# Antibody Fv variants modelled against an arsenate reductase

A loop cysteine, with arginines and a lysine nearby, marked the site studied on this arsenate reductase from Neisseriales. No binder was made or assayed, and all structures and binding effects were computed.

Target sequence: MRVQYYHNPACSKSRQGLATLQARGIEVELVSYLQQPPSVEELDRLLQRLGMDDPRQLMRQQEAEFKELGLAEASLSRAHLLAAMVAHPRLIERPIVVCGEQALVARPSERLAPWLDALFGASAA

Starting Fv, numbered sequentially along each chain: VH: EVQLVESGGGLVQPGGSLRLSCAASGYTISKYEMNWVRQAPGKGLEWVGMIFASVDSTRYNQKFKDRFTISVDKSKNTLYLQMNSLRAEDTAVYYCARDDDDDYDDDSKYWGQGTLVTVSS VL: DIQMTQSPSSLSASVGDRVTITCRASKTIDIYLAWYQQKPGKAPKLLIYSSDRLASGVPSRFSGSGSGTDFTLTISSLQPEDFATYYCQQIGYEQFTFGQGTKVEIK

In silico complex, binder last:
């Protein structure tokens, strides 16, 4: 079993999610998105897997860049919002777990275990 | 609301052992990263280690790995630091702390007031 | 292990002075650095997280900067309540190491 994991090592929720994956023996491919931001195309696919229509749903809206760049403005295009996340990866909410066509933002951390059960441990009782 | 209270400090001889406690209230301790940090008199802060009790995951400052053990008793909502083979340089105030980044507005950390350990013959 | 070296170890300053404290990591830690303030007999207080983000309730005279290995905490106009010891901490790598501290004293 293998997942991609968008990880911020300075974030305790990101560390907690990683510890949960490791305790289950799940192979983790770490995505260091702050150092090597995902492309606009990768973010677009990620939003689709997350079921998020508005890119702002994946943004940390309390980050200074959100206000400074005026990202709440309703007239901004999807392309503009995606480009903003690539240019300012601190905007990207974390942690994110990706398995195939499914993804989860593991906040609060308690969301992760049931999601993993549904993917890997869910079987007829 | 969140409160952390350390206890169990005191005077101990070199080579001795001591267990520190950190009683947590206002939240469930196993849901958060818990840390131990120490400060020798007149010296700087030193990270000791951390635990995620929900998955029994620990991490230690390499300096202490062989002598110190971090654990949690979930039923008592209490964090522990077991210190063995104590030395004079382990004399310090020991703090427990909770990392709190559930709030998108800031990354806060809650601290206890500390408990003093004195290692002296 | 990542070593965190603060400079200076101590300084004397007057109210109104601009104070600059630096912190150098032995390896890159990207932006994964925090600054703490500690007054005697008290637990540390978070000032800055992620290199340059002010924690809630921290006055705007405090600012942080840097990435990679070199980081700076600046107090633009020192106030009487700012006489304290300041610590940097890296939290990007497994050991979460602190700098040795910088004591800011009244001149």
């Amino acid at each position: 079993m293998r997942v991609q994991y968008y990880h911020n090592p300075a974030c305790s929720k990101s560390r907690q999610g990683l510890a949960t994956l490791q305790a289950r023996g799940i192979e983790v491919e770490l995505v260091s998105y702050l150092q090597q931001p995902p492309s606009v195309e990768e973010l677009d696919r990620l939003l689709q897997r997350l079921g998020m229509d508005d890119p702002r749903q994946l943004m940390r809206q309390q980050e200074a860049e959100f206000k400074e760049l005026g990202l709440a403005e309703a007239s901004l295009s999807r392309a503009h919002l995606l480009a903003a996340m690539v240019a300012h990866p601190r905007l990207i909410e974390r942690p994110i777990v990706v398995c195939g066509e499914q993804a989860l933002v593991a906040r609060p951390s308690e969301r992760l275990a049931p999601w993993l059960d549904a993917l890997f441990g869910a079987s007829a009782a | 609301e969140v409160q952390l209270v350390e206890s169990g400090g005191g005077l101990v001889q070199p080579g001795g052992s001591l267990r520190l406690s950190c009683a947590a209230s206002g939240y469930t301790i196993s849901k958060y990263e818990m840390n131990w940090v120490r400060q020798a008199p007149g010296k700087g802060l030193e990270w000791v280690g951390m635990i995620f009790a929900s998955v029994d995951s620990t991490r230690y400052n390499q300096k202490f790995k062989d002598r110190f053990t971090i654990s949690v008793d979930k039923s008592k909502n209490t964090l522990y630091l077991q210190m063995n083979s104590l030395r004079a340089e382990d004399t310090a105030v020991y703090y427990c702390a909770r990392d709190d980044d559930d709030d998108y507005d800031d990354d806060s950390k809650y601290w206890g007031q500390g408990t003093l350990v004195t290692v002296s013959s | 292990d990542i070593q965190m070296t603060q400079s200076p170890s101590s300084l004397s300053a007057s109210v109104g002075d601009r104070v600059t404290i630096t912190c150098r990591a032995s390896k890159t830690i990207d932006i994964y650095l925090a600054w703490y303030q500690q007054k005697p007999g008290k637990a540390p207080k978070l000032l800055i997280y992620s290199s340059d983000r002010l924690a809630s309730g921290v006055p705007s005279r405090f600012s942080g900067s840097g990435s990679g290995t070199d980081f700076t905490l600046t107090i633009s106009s020192l106030q009487p309540e700012d006489f304290a010891t300041y610590y940097c901490q890296q939290i990007g790598y497994e050991q979460f190491t602190f700098g040795q501290g910088t004591k800011v004293e009244i001149k």

Binder residues carry a VH or VL label, and unlabelled residues belong to the target. At the start, VH covered the helical stretch from Ser12 to Ala23, just after Cys11, while VL met Pro9, Ala10, Gln35 and Arg90.

## 1. VH D99W

The CDR-H3 swap VH D99W was a predicted gain for binding. VH Asp99 had rested against Ser12 and formed a salt bridge with Arg15, whereas the tryptophan only grazed both. The contacts did not explain why trading a charge pair for an aromatic ring should help. This mutant became the running best.

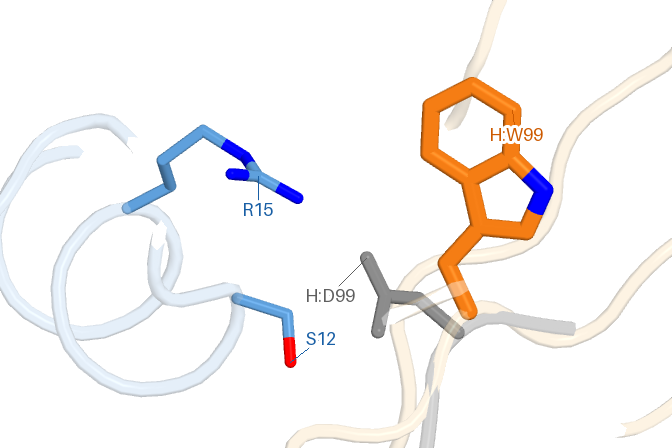
VH D99W beside Ser12 and Arg15, with the old side chain in gray, the new one in orange and target residues in blue. The close-ups each come from a single predicted structure, whose polar contacts are dashed; only those that persist from model to model count as bonds in the text.

## 2. VH F52Y

Against the target, the VH F52Y form was predicted to perform worse than the running best. In CDR-H2, the tyrosine lay against Arg15, Gln16 and Ala19, as the phenylalanine had, and its hydroxyl added no hydrogen bond. Elsewhere, VH Tyr104 gained a hydrogen bond to Glu93 and VL Asp30 lost its packing against Gln35. No clear cause emerged, and the swap was set aside.

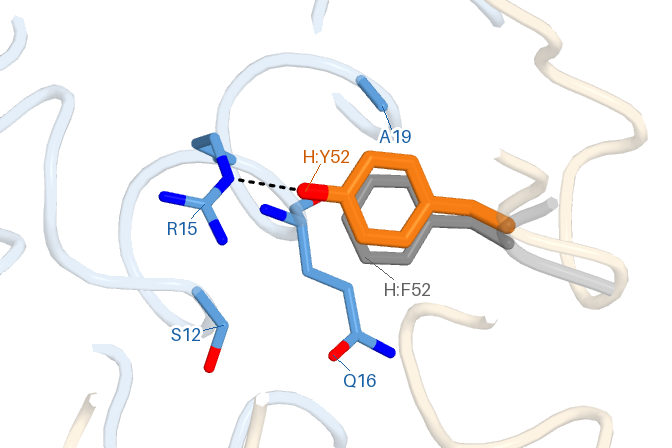
VH F52Y with Ser12, Arg15, Gln16 and Ala19.

## 3. VH V55E, VH D100Q and VL S50Q

If tested, the mutant combining VH V55E, VH D100Q and VL S50Q would be expected to come out behind the running best. VH Val55 had covered Ala19, Thr20 and Ala23, small helical residues suited to a compact nonpolar partner. In a shifted pose, the glutamate instead met Gln16 and hydrogen-bonded to Ser109, close to the like charge of Glu110.

VH Gln100 lost the aspartate's faint contact with Ser12 and Lys13, and VL Gln50 lacked the serine's backbone hydrogen bond to Arg90. Any of these changes could have contributed, and none was kept.

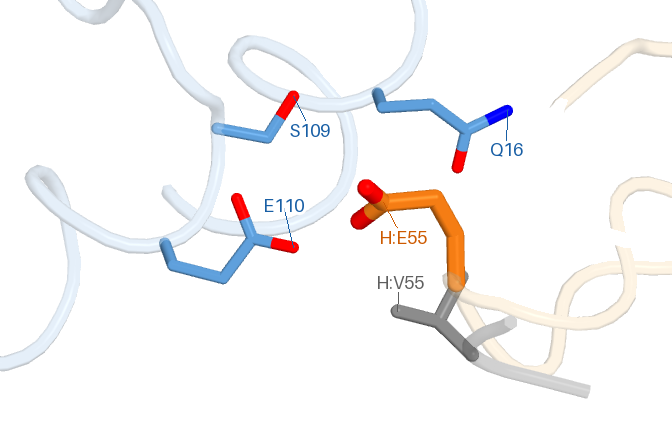
VH V55E with Gln16, Ser109 and Glu110, the old binder laid onto the new pose.

## 4. VH S54G, VH D103Y and VL Y32R

Predicted binding was impaired under VH S54G, VH D103Y and VL Y32R together. VH Asp103 in CDR-H3 had formed a salt bridge with Arg107, but the neutral tyrosine found no stable partner. VL Arg32 in CDR-L1 stayed against Pro9 and Ala10 without the tyrosine's hydrogen bond to Gln35, and VH Gly54 gave up a light touch on Gln16. The lost polar bonds were plausible causes, and the mutant was discarded.

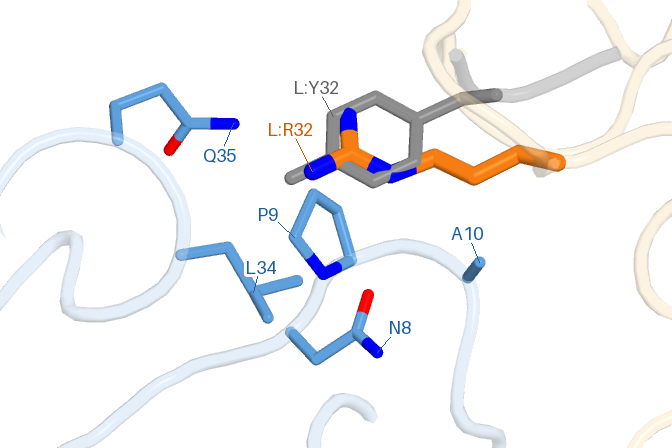
VL Y32R with Pro9, Ala10, Leu34 and Gln35.

## 5. VH F52L

With VH F52L, the binder's modelled affinity slipped. The phenylalanine had spanned Arg15, Gln16 and Ala19, while leucine reached only Gln16. A smaller, branched side chain may have covered this helix face less well than a flat ring. VH Phe52 stayed in place.

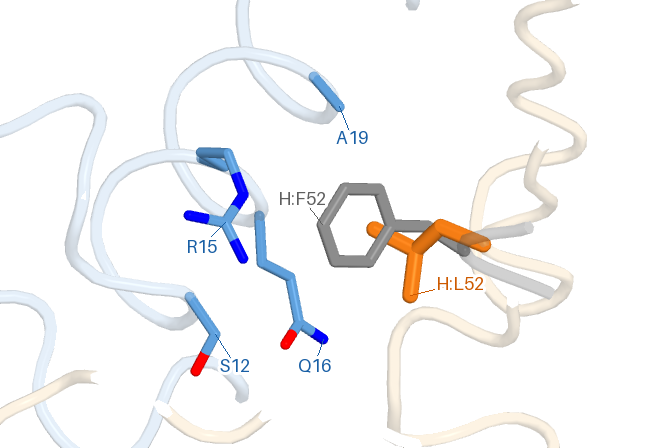
VH F52L with Ser12, Arg15, Gln16 and Ala19.

## 6. VH D101P, VH Y104R and VH D105E

Applied together in CDR-H3, VH D101P, VH Y104R and VH D105E yielded a looser predicted binder. VH Tyr104 had leaned on Gln62, whereas the arginine merely brushed Gln62 and Arg60. VH Pro101 exchanged marginal contact with Cys11 and Ser12 for marginal contact with Ala10, and neither acid at VH position 105 engaged the target. Adding positive charge near Arg60 or constraining the loop with proline may have been costly. The running best was unchanged.

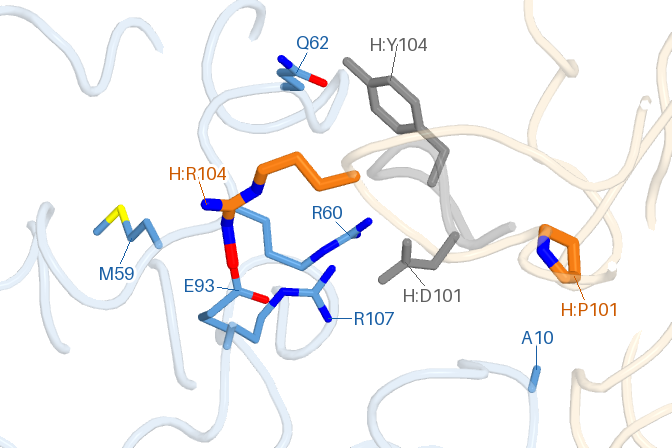
VH Y104R and VH D101P with Ala10, Arg60 and Gln62, the old binder laid onto the new pose.

## 7. VH Y32M, VH F52L and VL R53Y

The combination of VH Y32M, VH F52L and VL R53Y was a large predicted loss for binding. VL Arg53 in CDR-L2 had formed a salt bridge with Glu65, despite lying against the like-charged Arg90. The tyrosine contacted Glu63 and Arg90 and hydrogen-bonded to Glu65, but could not pair charges.

VH Met32 lost the tyrosine's slight contact with Lys13 and Gln16, and VH Leu52 again reached only Gln16. The drop exceeded that for VH F52L alone, suggesting a further cost from one or both of the other swaps. All were dropped.

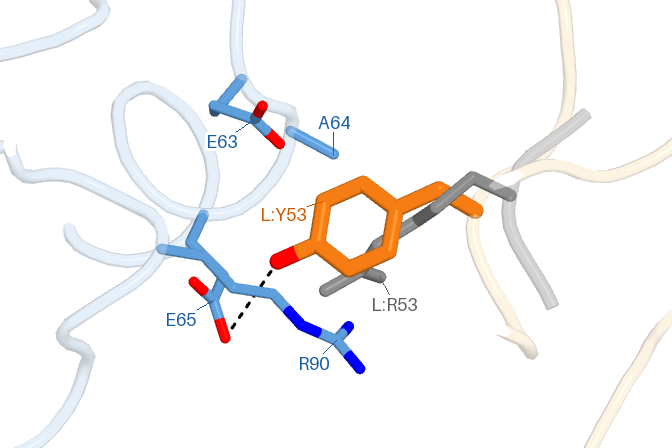
VL R53Y with Glu63, Glu65 and Arg90.

## 8. VH W99Y

Against the target, the VH W99Y form was predicted to perform on a par with the running best. Like tryptophan, tyrosine only skimmed Ser12 and Arg15, while VH Asp106 gained contact with Cys11. The position appeared to accept either aromatic ring, and VH Trp99 was retained.

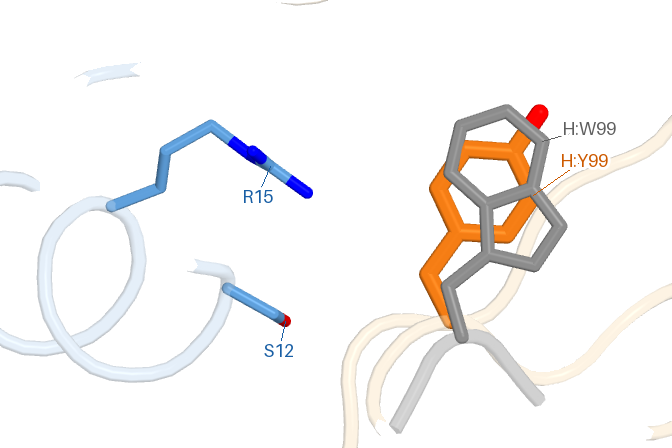
VH W99Y with Ser12 and Arg15.

## 9. VH K31T, VH W99D and VH D105Y

A mutant carrying VH K31T, VH W99D and VH D105Y was expected to finish behind the running best. VH Lys31 in CDR-H1 had made a salt bridge with Glu110 and a backbone hydrogen bond to Gln16, and the shorter, neutral threonine kept neither. VH Tyr105, like the aspartate, held no lasting contact.

VH Asp99 restored the Arg15 salt bridge, but the first mutant had already shown aspartate to be the less favored residue there. That reversion probably contributed, and the swaps were not adopted.

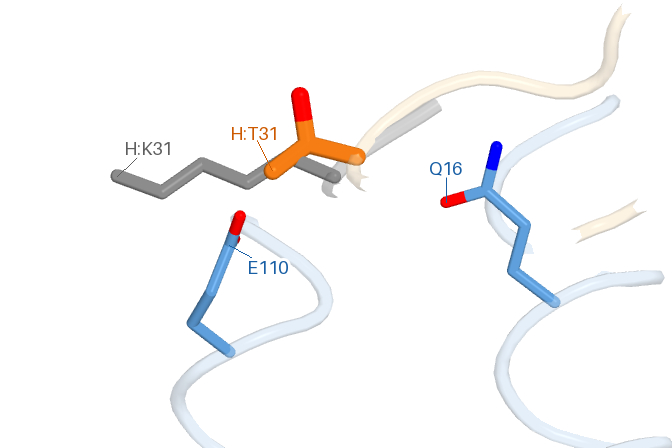
VH K31T with Gln16 and Glu110.

## 10. VH F52Y and VH S54E

Under VH F52Y and VH S54E, predicted binding was improved. VH Tyr52 lay against Gln16 alone, giving up Arg15 and Ala19, and VH Glu54 lost the serine's slight contact with Gln16. VH Glu33 gained packing against Arg15 and Gln16, while VH Lys31 no longer packed against Glu110 and VL Arg53 lost its Glu65 salt bridge.

Because VH F52Y alone had been unfavorable in the same background, the glutamate made the difference, at least alongside tyrosine. It had no steady target contact, so its effect was presumably indirect. The pair was carried forward as the running best.

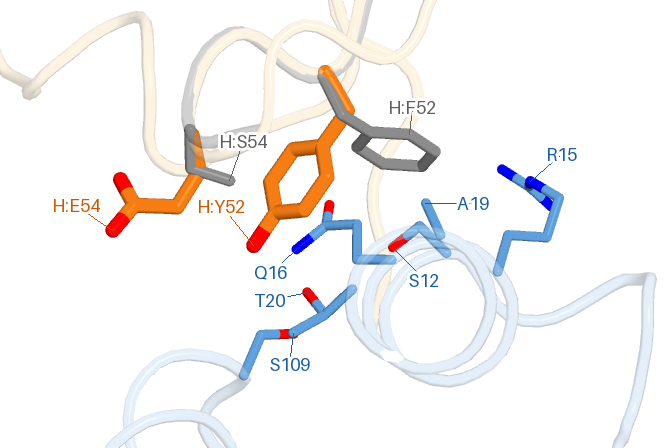
VH F52Y and VH S54E with Arg15, Gln16 and Ala19.

## 11. VH D101N

Where VH D101N was made, computed affinity was preserved. VH Asp101 had sat at the edge of contact with Cys11, Ser12, Lys13 and Arg107. The asparagine formed backbone hydrogen bonds with Ser12 and a hydrogen bond to Arg15. These may only have offset the loss of negative charge near basic residues, and VH Asp101 remained.

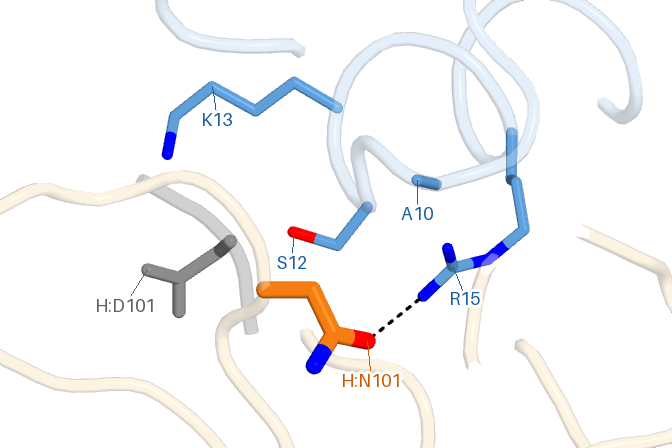
VH D101N with Ser12, Lys13 and Arg15.

## 12. VH E33F, VH V55S and VH Y104F

Together, VH E33F, VH V55S and VH Y104F gave a binder predicted to hold the target more loosely. VH Phe33 still lay against Arg15 and Gln16, but lacked the glutamate's salt bridge to the former and backbone hydrogen bond to the latter. The small, polar VH Ser55 scarcely reached Ala19, Thr20 and Ala23.

VH Phe104 kept the tyrosine's packing against Arg60, Gln62 and Glu63 without its hydrogen bond to Arg60. A new salt bridge from VH Asp103 to Arg60 apparently did not compensate, and the mutant was set aside.

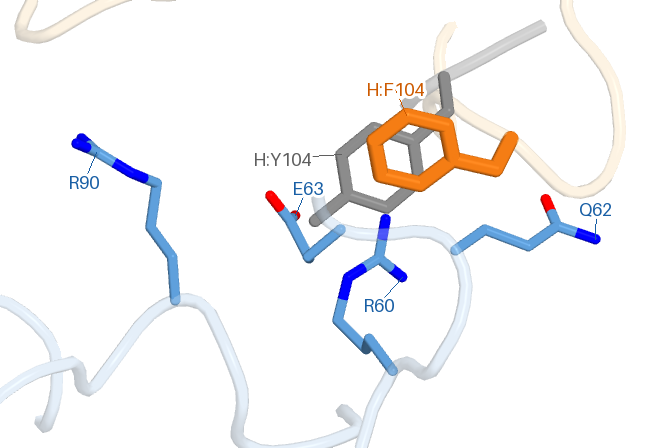
VH Y104F with Arg60, Gln62 and Glu63.

## 13. VH I29L, VH Y104D and VL Q95P

The combination of VH I29L, VH Y104D and VL Q95P was a predicted gain for binding. VH Asp104 left the tyrosine's site around Arg60, Gln62 and Glu63 and formed salt bridges with Lys13 and Arg107. VH Asp102 also paired with Arg94, VH Asp103 with Arg107, and VL Arg53 once more with Glu65, although VH Lys31 lost its backbone bond to Gln16.

VH position 29 and VL position 95 had no steady target contact before or after. An acidic loop matching a basic patch was the likeliest explanation, though no swap was isolated. This mutant became the running best.

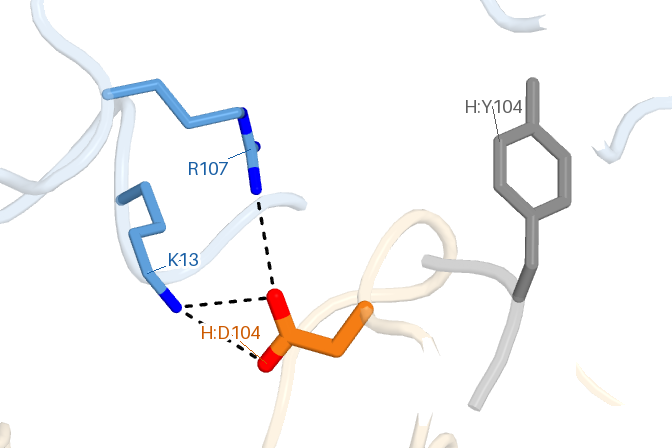
VH Y104D with Lys13 and Arg107, the old binder laid onto the new pose.

## 14. VH W99D, VH D104Y and VH D105Y

Against the target, the form with VH W99D, VH D104Y and VH D105Y was predicted to perform far worse than the running best. VH Tyr104 surrendered the salt bridges to Lys13 and Arg107 and settled against Gln62, as did VH Tyr105, where aspartate had made only glancing contact. VH Asp99 regained Arg15, while VH Glu33 lost its backbone bond to Gln16. The result fitted a preference for an aromatic residue at VH 99 and an acid at VH 104, without separating the effects. The swaps were discarded.

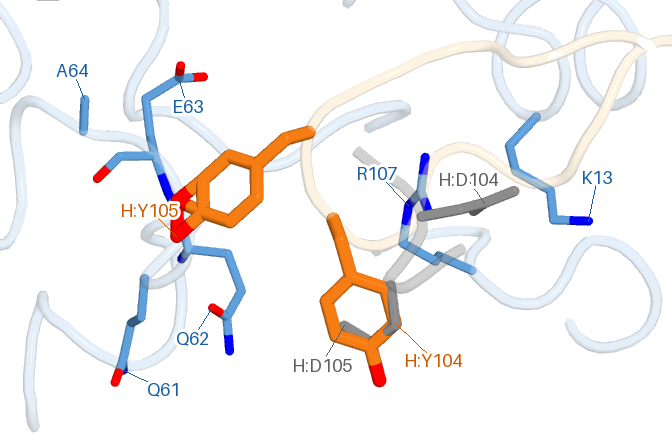
VH D104Y and VH D105Y with Lys13, Gln62 and Arg107.

## What the predictions favored

The best design overall was mutant 13, which carried VH I29L, F52Y, S54E, D99W and Y104D, together with VL Q95P. Its interface was modelled with confidence, and its predicted binding was far better than that of the starting Fv.

Final sequence: VH: EVQLVESGGGLVQPGGSLRLSCAASGYTLSKYEMNWVRQAPGKGLEWVGMIYAEVDSTRYNQKFKDRFTISVDKSKNTLYLQMNSLRAEDTAVYYCARWDDDDDDDDSKYWGQGTLVTVSS VL: DIQMTQSPSSLSASVGDRVTITCRASKTIDIYLAWYQQKPGKAPKLLIYSSDRLASGVPSRFSGSGSGTDFTLTISSLQPEDFATYYCQQIGYEPFTFGQGTKVEIK

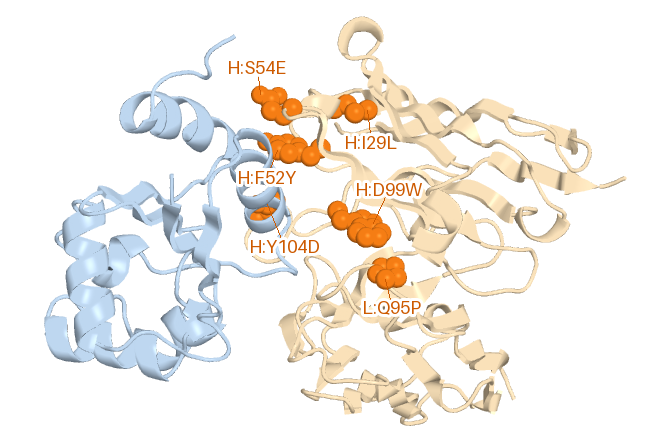
The final complex, with the target in pale blue, the binder in pale orange and side chains that differ from the start as orange spheres.

The predictions favored aspartates at VH 102 to 104, facing Lys13, Arg60, Arg94 and Arg107. Along the helix, the favored design placed VH Glu33 against Arg15, an aromatic ring at VH 52 against Gln16, and the compact, nonpolar VH Val55 over Ala19, Thr20 and Ala23. Tyrosine at VH 52 was favored only alongside VH Glu54. At VH 99, tryptophan or tyrosine was preferred to aspartate despite its salt bridge.

In VL, the favored design kept the ring of VL Tyr32 against Pro9, Ala10 and Leu34, with VL Asp30 hydrogen-bonded to Gln35. VL Ser50 and VL Asp52 held Arg90, and VL Arg53 paired with Glu63 and Glu65.

The predictions argued against leucine at VH 52 and aspartate at VH 99. With less certainty, because those swaps came in groups, they also disfavored polar residues at VH 55, removal of the charges at VH 33, VH 103 or VL 53, and a basic or aromatic residue in place of the acid at VH 104.